Q: The target is a PTS EIIA type-4 domain-containing protein from Lachnospiraceae, with this sequence: MKYYKPETVNENLPGIILLSHGPFAVSLLDTARMLFGDAENLAAFSFEEGDDADQYRETFEETIDAFPEGTLILVDLFGGTPCNQVMRYVQERERPLEVVGGMNLPMLLNAVIAREKKNGKEFSLDTVENGKNGIFRVDVERFLQSDDEDEDE

The starting minibinder is: SEEDAIDRARAIELFDDIIETLENWPGLSENIISWAEDLKSGFKKGRALKLLITLLKQLRQNVYNAGPNNPYSIEARELIKELIRVARRLKRRQ

The predicted pose of the binder on its target:
Amino acid sequence: MKYYKPETVNENLPGIILLSHGPFAVSLLDTARMLFGDAENLAAFSFEEGDDADQYRETFEETIDAFPEGTLILVDLFGGTPCNQVMRYVQERERPLEVVGGMNLPMLLNAVIAREKKNGKEFSLDTVENGKNGIFRVDVERFLQSDDEDEDE
Amino acid sequence: SEEDAIDRARAIELFDDIIETLENWPGLSENIISWAEDLKSGFKKGRALKLLITLLKQLRQNVYNAGPNNPYSIEARELIKELIRVARRLKRRQ
């Protein structure tokens, strides 16, 4: 099991916690840091080959418990172990929690900005839309005719 | 610096113009408008310009996808393009 969790928690900022099969959660967080640098109240827990599902849940639930109300959970796939284990947490704590699946880099980047002003169902529904908004087809034919030049950041 | 203050004021004006343009677009998804408002808020709070530029490019593409030939789309995309230029200028002075 690979994971990242912060040493300190800002009690006034909803957290964002990434859960995935394999290294995706940790890698997605590392990739996002290339764009926003350090940000508070972010954690990632990667469920790897050979990991025990109950131990995985016991590990990340400490972080969920420590994060303030309104913390958002991002998972990779519906019905996978990460998703199922967070639902076990919800059942055991009898605590409503916002969970969004199909996580991607645009979703995480927008969530880090949006959590400053949004929480609860509004936040999770918006997070879903922002994830969808980050999926695109490149129109190569139109691109070859474009005079726009884009700069790398 | 004085140049930074001018550019920051211009950026806020551009955000406001973008949001107004999107708000006047009949039937546009509320998510797109809320997204622009979030980016304005992030800018005012001093979020990293690299992040904001990346998300403004994404917003511009989604405005295009929502209606590439719509007059509100064309106007908003030009305003976002100018906002990206201002943000890049601010970033280069950091």

A: Every structure and outcome here is predicted, with no binding measured.

Q: What does leucine in place of Gln58, in the binder's third helix, do?

A: The predicted effect is positive, and this variant becomes the parent. Glutamine only grazes the target, whereas leucine nestles against its Pro106, Gly134 and Phe136, a nonpolar patch that probably prefers a hydrocarbon side chain.

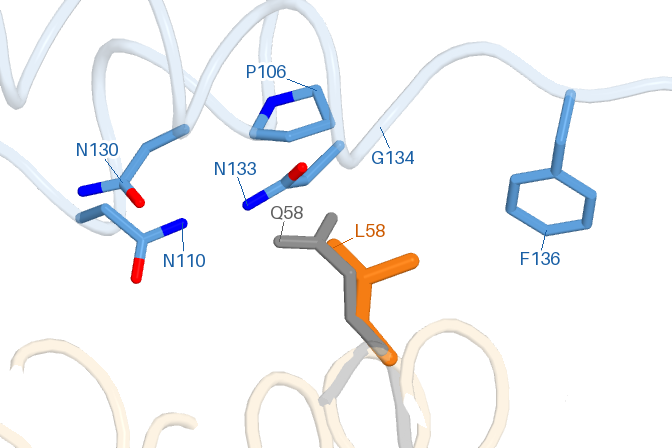
Leucine in place of Gln58 near target Pro106, Gly134 and Phe136, with the old side chain gray, the new orange and target residues blue. Here and below, any dashes link polar atoms that lie close in one sampled model; the text counts only contacts that most of the models share.

Q: And arginine in place of Leu52, in the same helix?

A: That is computed to be strongly unfavorable. Both residues merely brush target Ile113, so their contacts don't explain it, though elsewhere binder Lys45 loses its salt bridge to target Glu116.

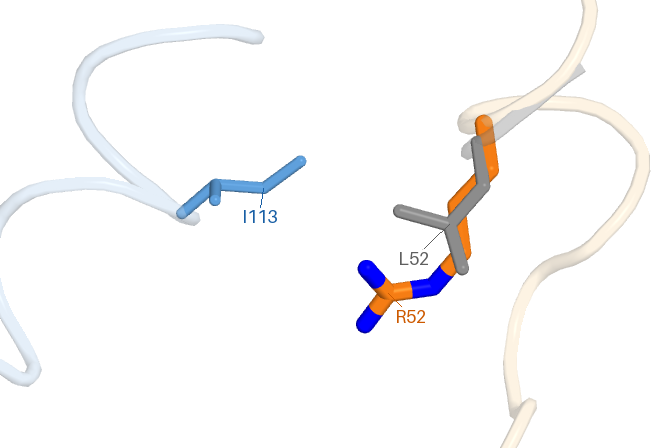
Arginine in place of Leu52, beside target Ile113.

Q: What about lysine in place of Arg92, in the fourth helix?

A: The prediction is neutral, so the parent stays. Arginine scarcely reaches target Glu151 and lysine finds no lasting partner, so little seems at stake.

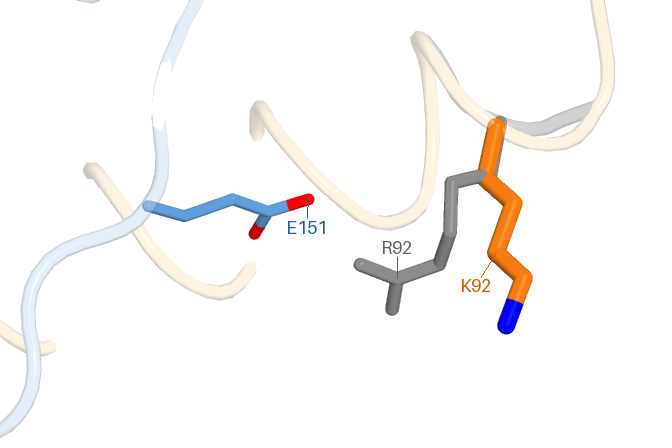
Lysine in place of Arg92, near target Glu151.

Q: Suppose glutamate goes in place of both Asp38 and Arg47, with phenylalanine in place of Leu55?

A: The predicted effect is strongly negative, with no reliable binding arrangement. In the parent, second-helix Asp38 pairs with target Lys118, loop residue Arg47 pairs with target Glu116, and third-helix Leu55 rests on target Leu109 and Asn110. Charge reversal or crowding could be responsible, but no replacement is isolated.

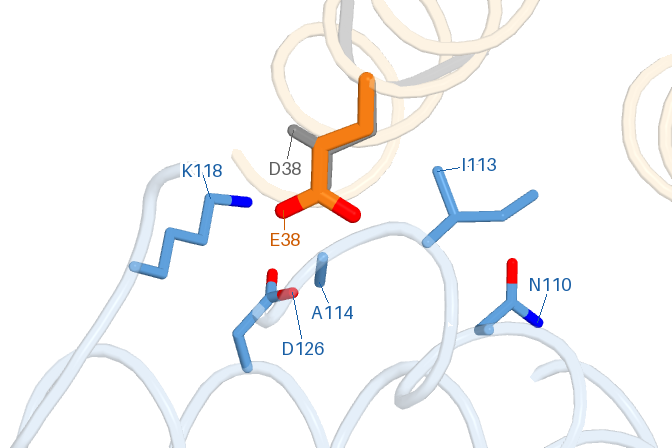
Glutamate in place of Asp38, overlaid on the parent's pose near target Ala114, Lys118 and Asp126.

Q: How does glycine in place of Lys57, in the third helix, fare?

A: It is computed to make little difference and is not kept. Salt bridges to Asp150 and Glu153 in the target's acidic tail disappear, suggesting they contribute little.

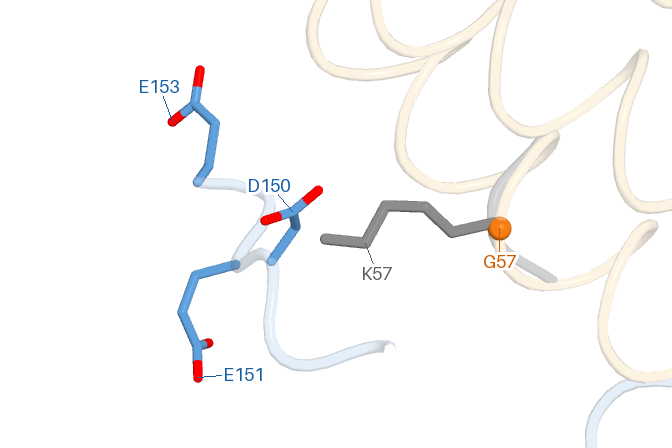
Glycine in place of Lys57, near target Asp150, Glu151 and Glu153.

Q: What of leucine in place of Ala48 and aspartate in place of Asn62?

A: The pair is computed to be highly unfavorable, and its position on the target becomes uncertain. In the parent, loop residue Ala48 skims target Leu35, while third-helix Asn62 hydrogen-bonds to the backbone of target Asn133. Leucine may be too large, or aspartate may fail because it cannot donate that bond.

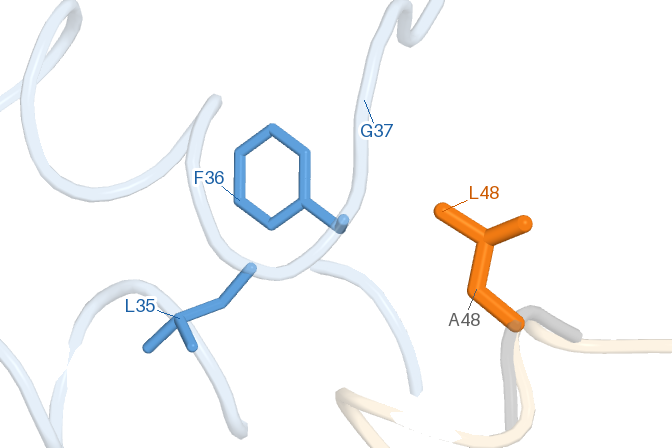
Leucine in place of Ala48, overlaid on the parent's pose beside target Leu35 and Phe36.

Q: And glutamine in place of Ser41, serine in place of Lys50 and arginine in place of Lys91?

A: The predicted effect is negligible, and the parent stands. Glutamine, in the second helix, leans on target Lys117 as serine did. Third-helix position 50 gives up its hold on target Met34 and Leu35, while fourth-helix Arg91 gains a salt bridge to target Glu153. These changes may cancel, or each may matter little.

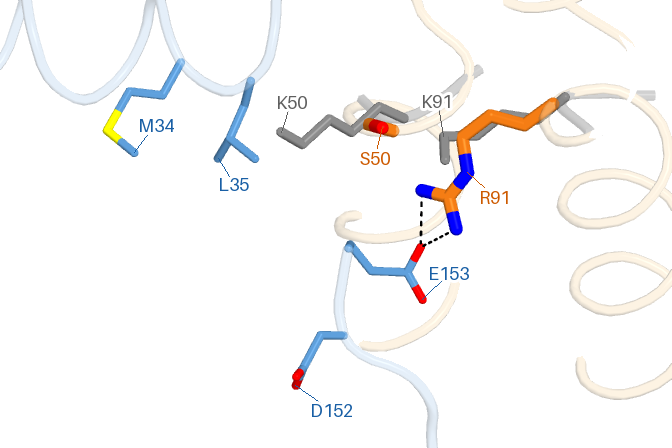
Serine in place of Lys50 and arginine in place of Lys91, near target Met34, Leu35 and Glu153.

Q: What about glycine in place of Lys50 with histidine in place of Arg88?

A: The computed result is essentially unchanged, so neither is kept. Both positions lose steady contact, including fourth-helix Arg88's salt bridges to target Asp150, Glu151 and Glu153. That tail may be too flexible to anchor the binder.

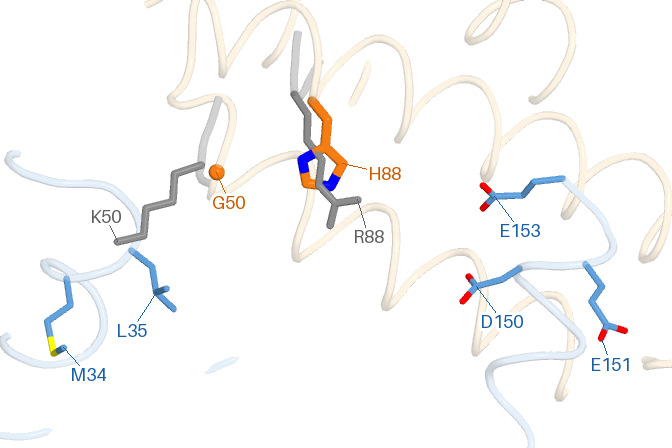
Glycine in place of Lys50 and histidine in place of Arg88, near target Met34, Leu35, Asp150, Glu151 and Glu153.

Q: And methionine in place of both Lys50 and Gln61, in the third helix?

A: Here the predicted effect is negative. Met50 still touches target Leu35 but loses the hydrogen bond to target Met34's backbone. Met61 keeps glutamine's contact with target Phe136, while binder Leu58 loses its own. Since position 50 tolerates other replacements, Met61 is the likelier cause, though unproven.

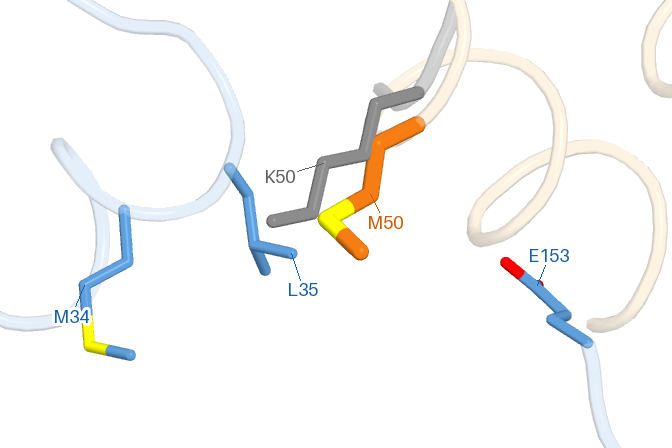
Methionine in place of Lys50, near target Met34, Leu35 and Glu153.

Q: What does tyrosine in place of Leu55 do?

A: It is computed to be very unfavorable, leaving no dependable model of the complex. Leucine fits against target Leu109 and Asn110, where an aromatic ring probably lacks room. That would also fit the earlier phenylalanine variant.

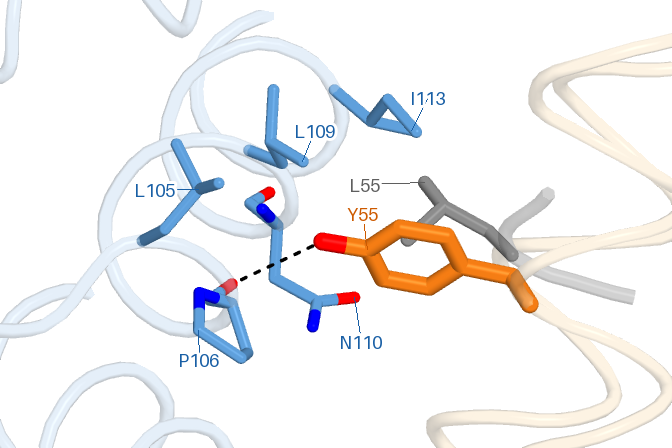
Tyrosine in place of Leu55, near target Pro106, Leu109, Asn110 and Ile113.

Q: How about methionine in place of Asn62 and leucine in place of Arg88?

A: Together they are computed to be unfavorable. Methionine touches target Asn133 without the backbone hydrogen bond, and leucine touches target Glu151 without arginine's salt bridges. Binder Trp35 also loses its hydrogen bond to target Asn110. Arg88 seemed dispensable earlier, which points tentatively to Asn62.

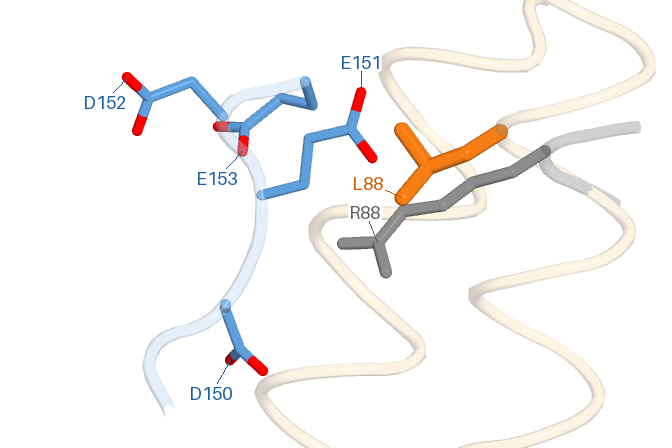
Leucine in place of Arg88, near target Asp150, Glu151 and Glu153.

Q: And lysine in place of Asn31, in the second helix?

A: The predicted effect is negative. Asparagine hydrogen-bonds to target Asp126, Asn130 and Asn133, whereas lysine only retains the contact with target Glu129. Despite the nearby acids, a short amide that both donates and accepts hydrogen bonds seems to fit better.

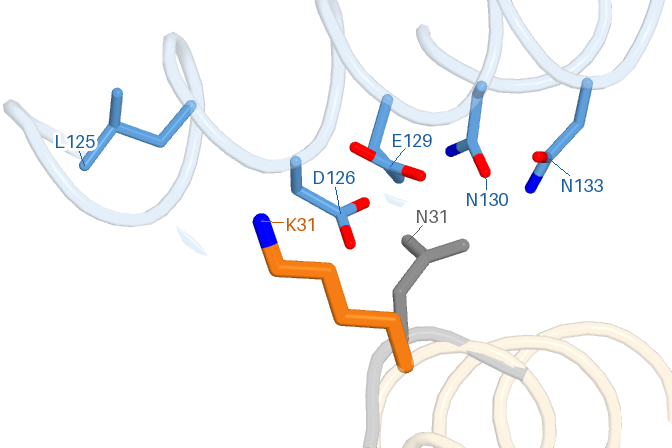
Lysine in place of Asn31, among target Asp126, Glu129, Asn130 and Asn133.

Q: What about glutamate in place of Gln61 with arginine in place of Glu75?

A: This is computed to be favorable and becomes the parent. Glutamate keeps the contact with target Phe136, reaches target Phe143 and forms a salt bridge with target Arg142, which loses its hydrogen bond to binder Tyr64. Fourth-helix position 75 has no stable contact before or after, so the new charge pair is a plausible, unisolated explanation.

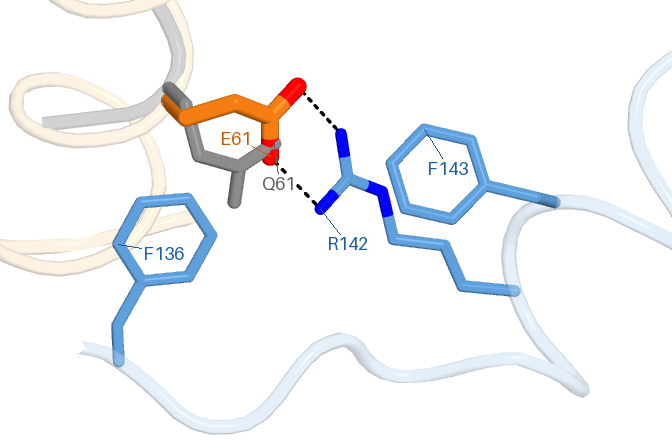
Glutamate in place of Gln61, beside target Phe136, Arg142 and Phe143.

Q: And phenylalanine in place of that Glu61?

A: The predicted effect is sharply negative, and the binder's placement becomes unreliable. Phenylalanine cannot pair with target Arg142, and its ring may crowd target Phe136 and Phe143.

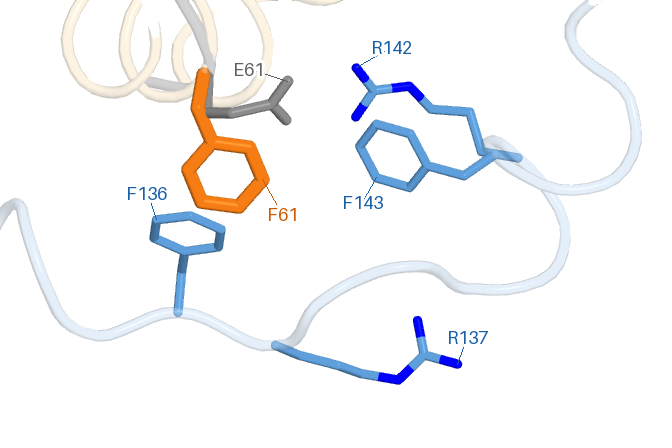
Phenylalanine in place of Glu61, overlaid on the parent's pose near target Phe136, Arg142 and Phe143.

Q: What of tryptophan in place of Arg47 and tyrosine in place of Arg60?

A: The prediction stays about level, and the parent is retained. Tryptophan trades arginine's salt bridge to target Glu116 for nonpolar contact with target Phe36, Ala39, Val112 and Ile113, perhaps an even exchange. Third-helix position 60 stays peripheral, shifting from target Asp150 toward Arg142.

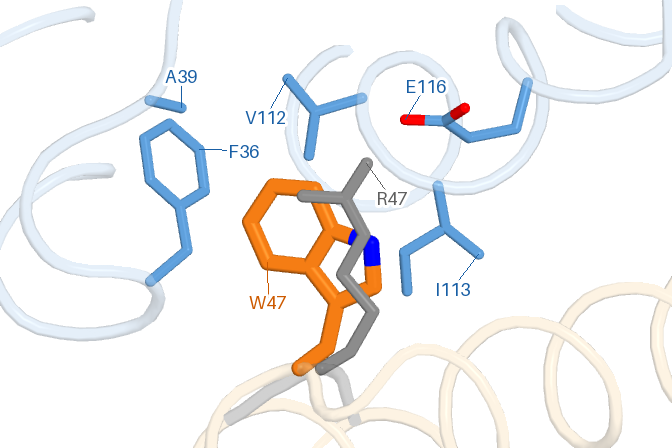
Tryptophan in place of Arg47, near target Phe36, Ala39, Val112, Ile113 and Glu116.

Q: And lysine in place of Glu23, alanine in place of Arg47 and isoleucine in place of Asn65?

A: The predicted effect is positive, and all three are kept. First-helix position 23 has no lasting contact either way. Alanine gives up the salt bridge to target Glu116 but removes a positive charge near target Arg115, while binder Ala48 settles against target Phe36 and binder Leu51 hydrogen-bonds backbone to backbone with target Leu35. Isoleucine rests on target Phe136, which asparagine hardly reached. A closer loop and added nonpolar contact may both help, but neither is isolated.

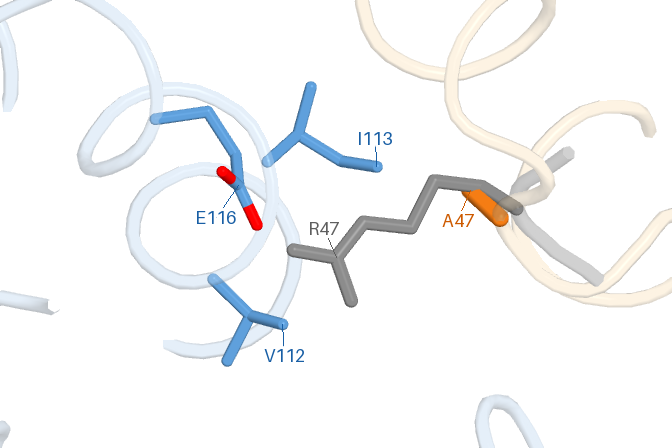
Alanine in place of Arg47, near target Val112, Ile113 and Glu116.

Q: Which design is best overall?

A: That variant, computed to be far more favorable than the start, with a confidently predicted interface. It carries Lys23, Ala47, Leu58, Glu61, Ile65 and Arg75: SEEDAIDRARAIELFDDIIETLKNWPGLSENIISWAEDLKSGFKKGAALKLLITLLKLLRENVYIAGPNNPYSIRARELIKELIRVARRLKRRQ

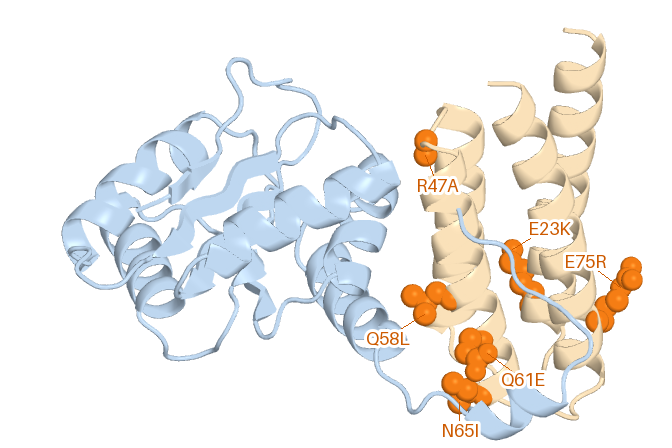
The final complex, with the target pale blue, the binder pale orange and side chains differing from the start as orange spheres.

Q: What does this target want from a binder?

A: The predictions favor aliphatic side chains along the binder's third helix: Leu51 and Leu55 around target Leu109, and Leu58 and probably Ile65 against target Phe136. They also favor hydrogen-bonding amides at binder position 31 and probably 62, near target Asn133, and apparently an acid at 61, facing target Arg142. Binder Trp35 contacts target Asn110 throughout most of the series but is never replaced, so its importance is untested.

Salt bridges to the target's acidic tail seem optional, and binder position 47 need not be charged. The predictions argue against aromatic rings at binder positions 55 and 61, arginine at 52 and lysine at 31.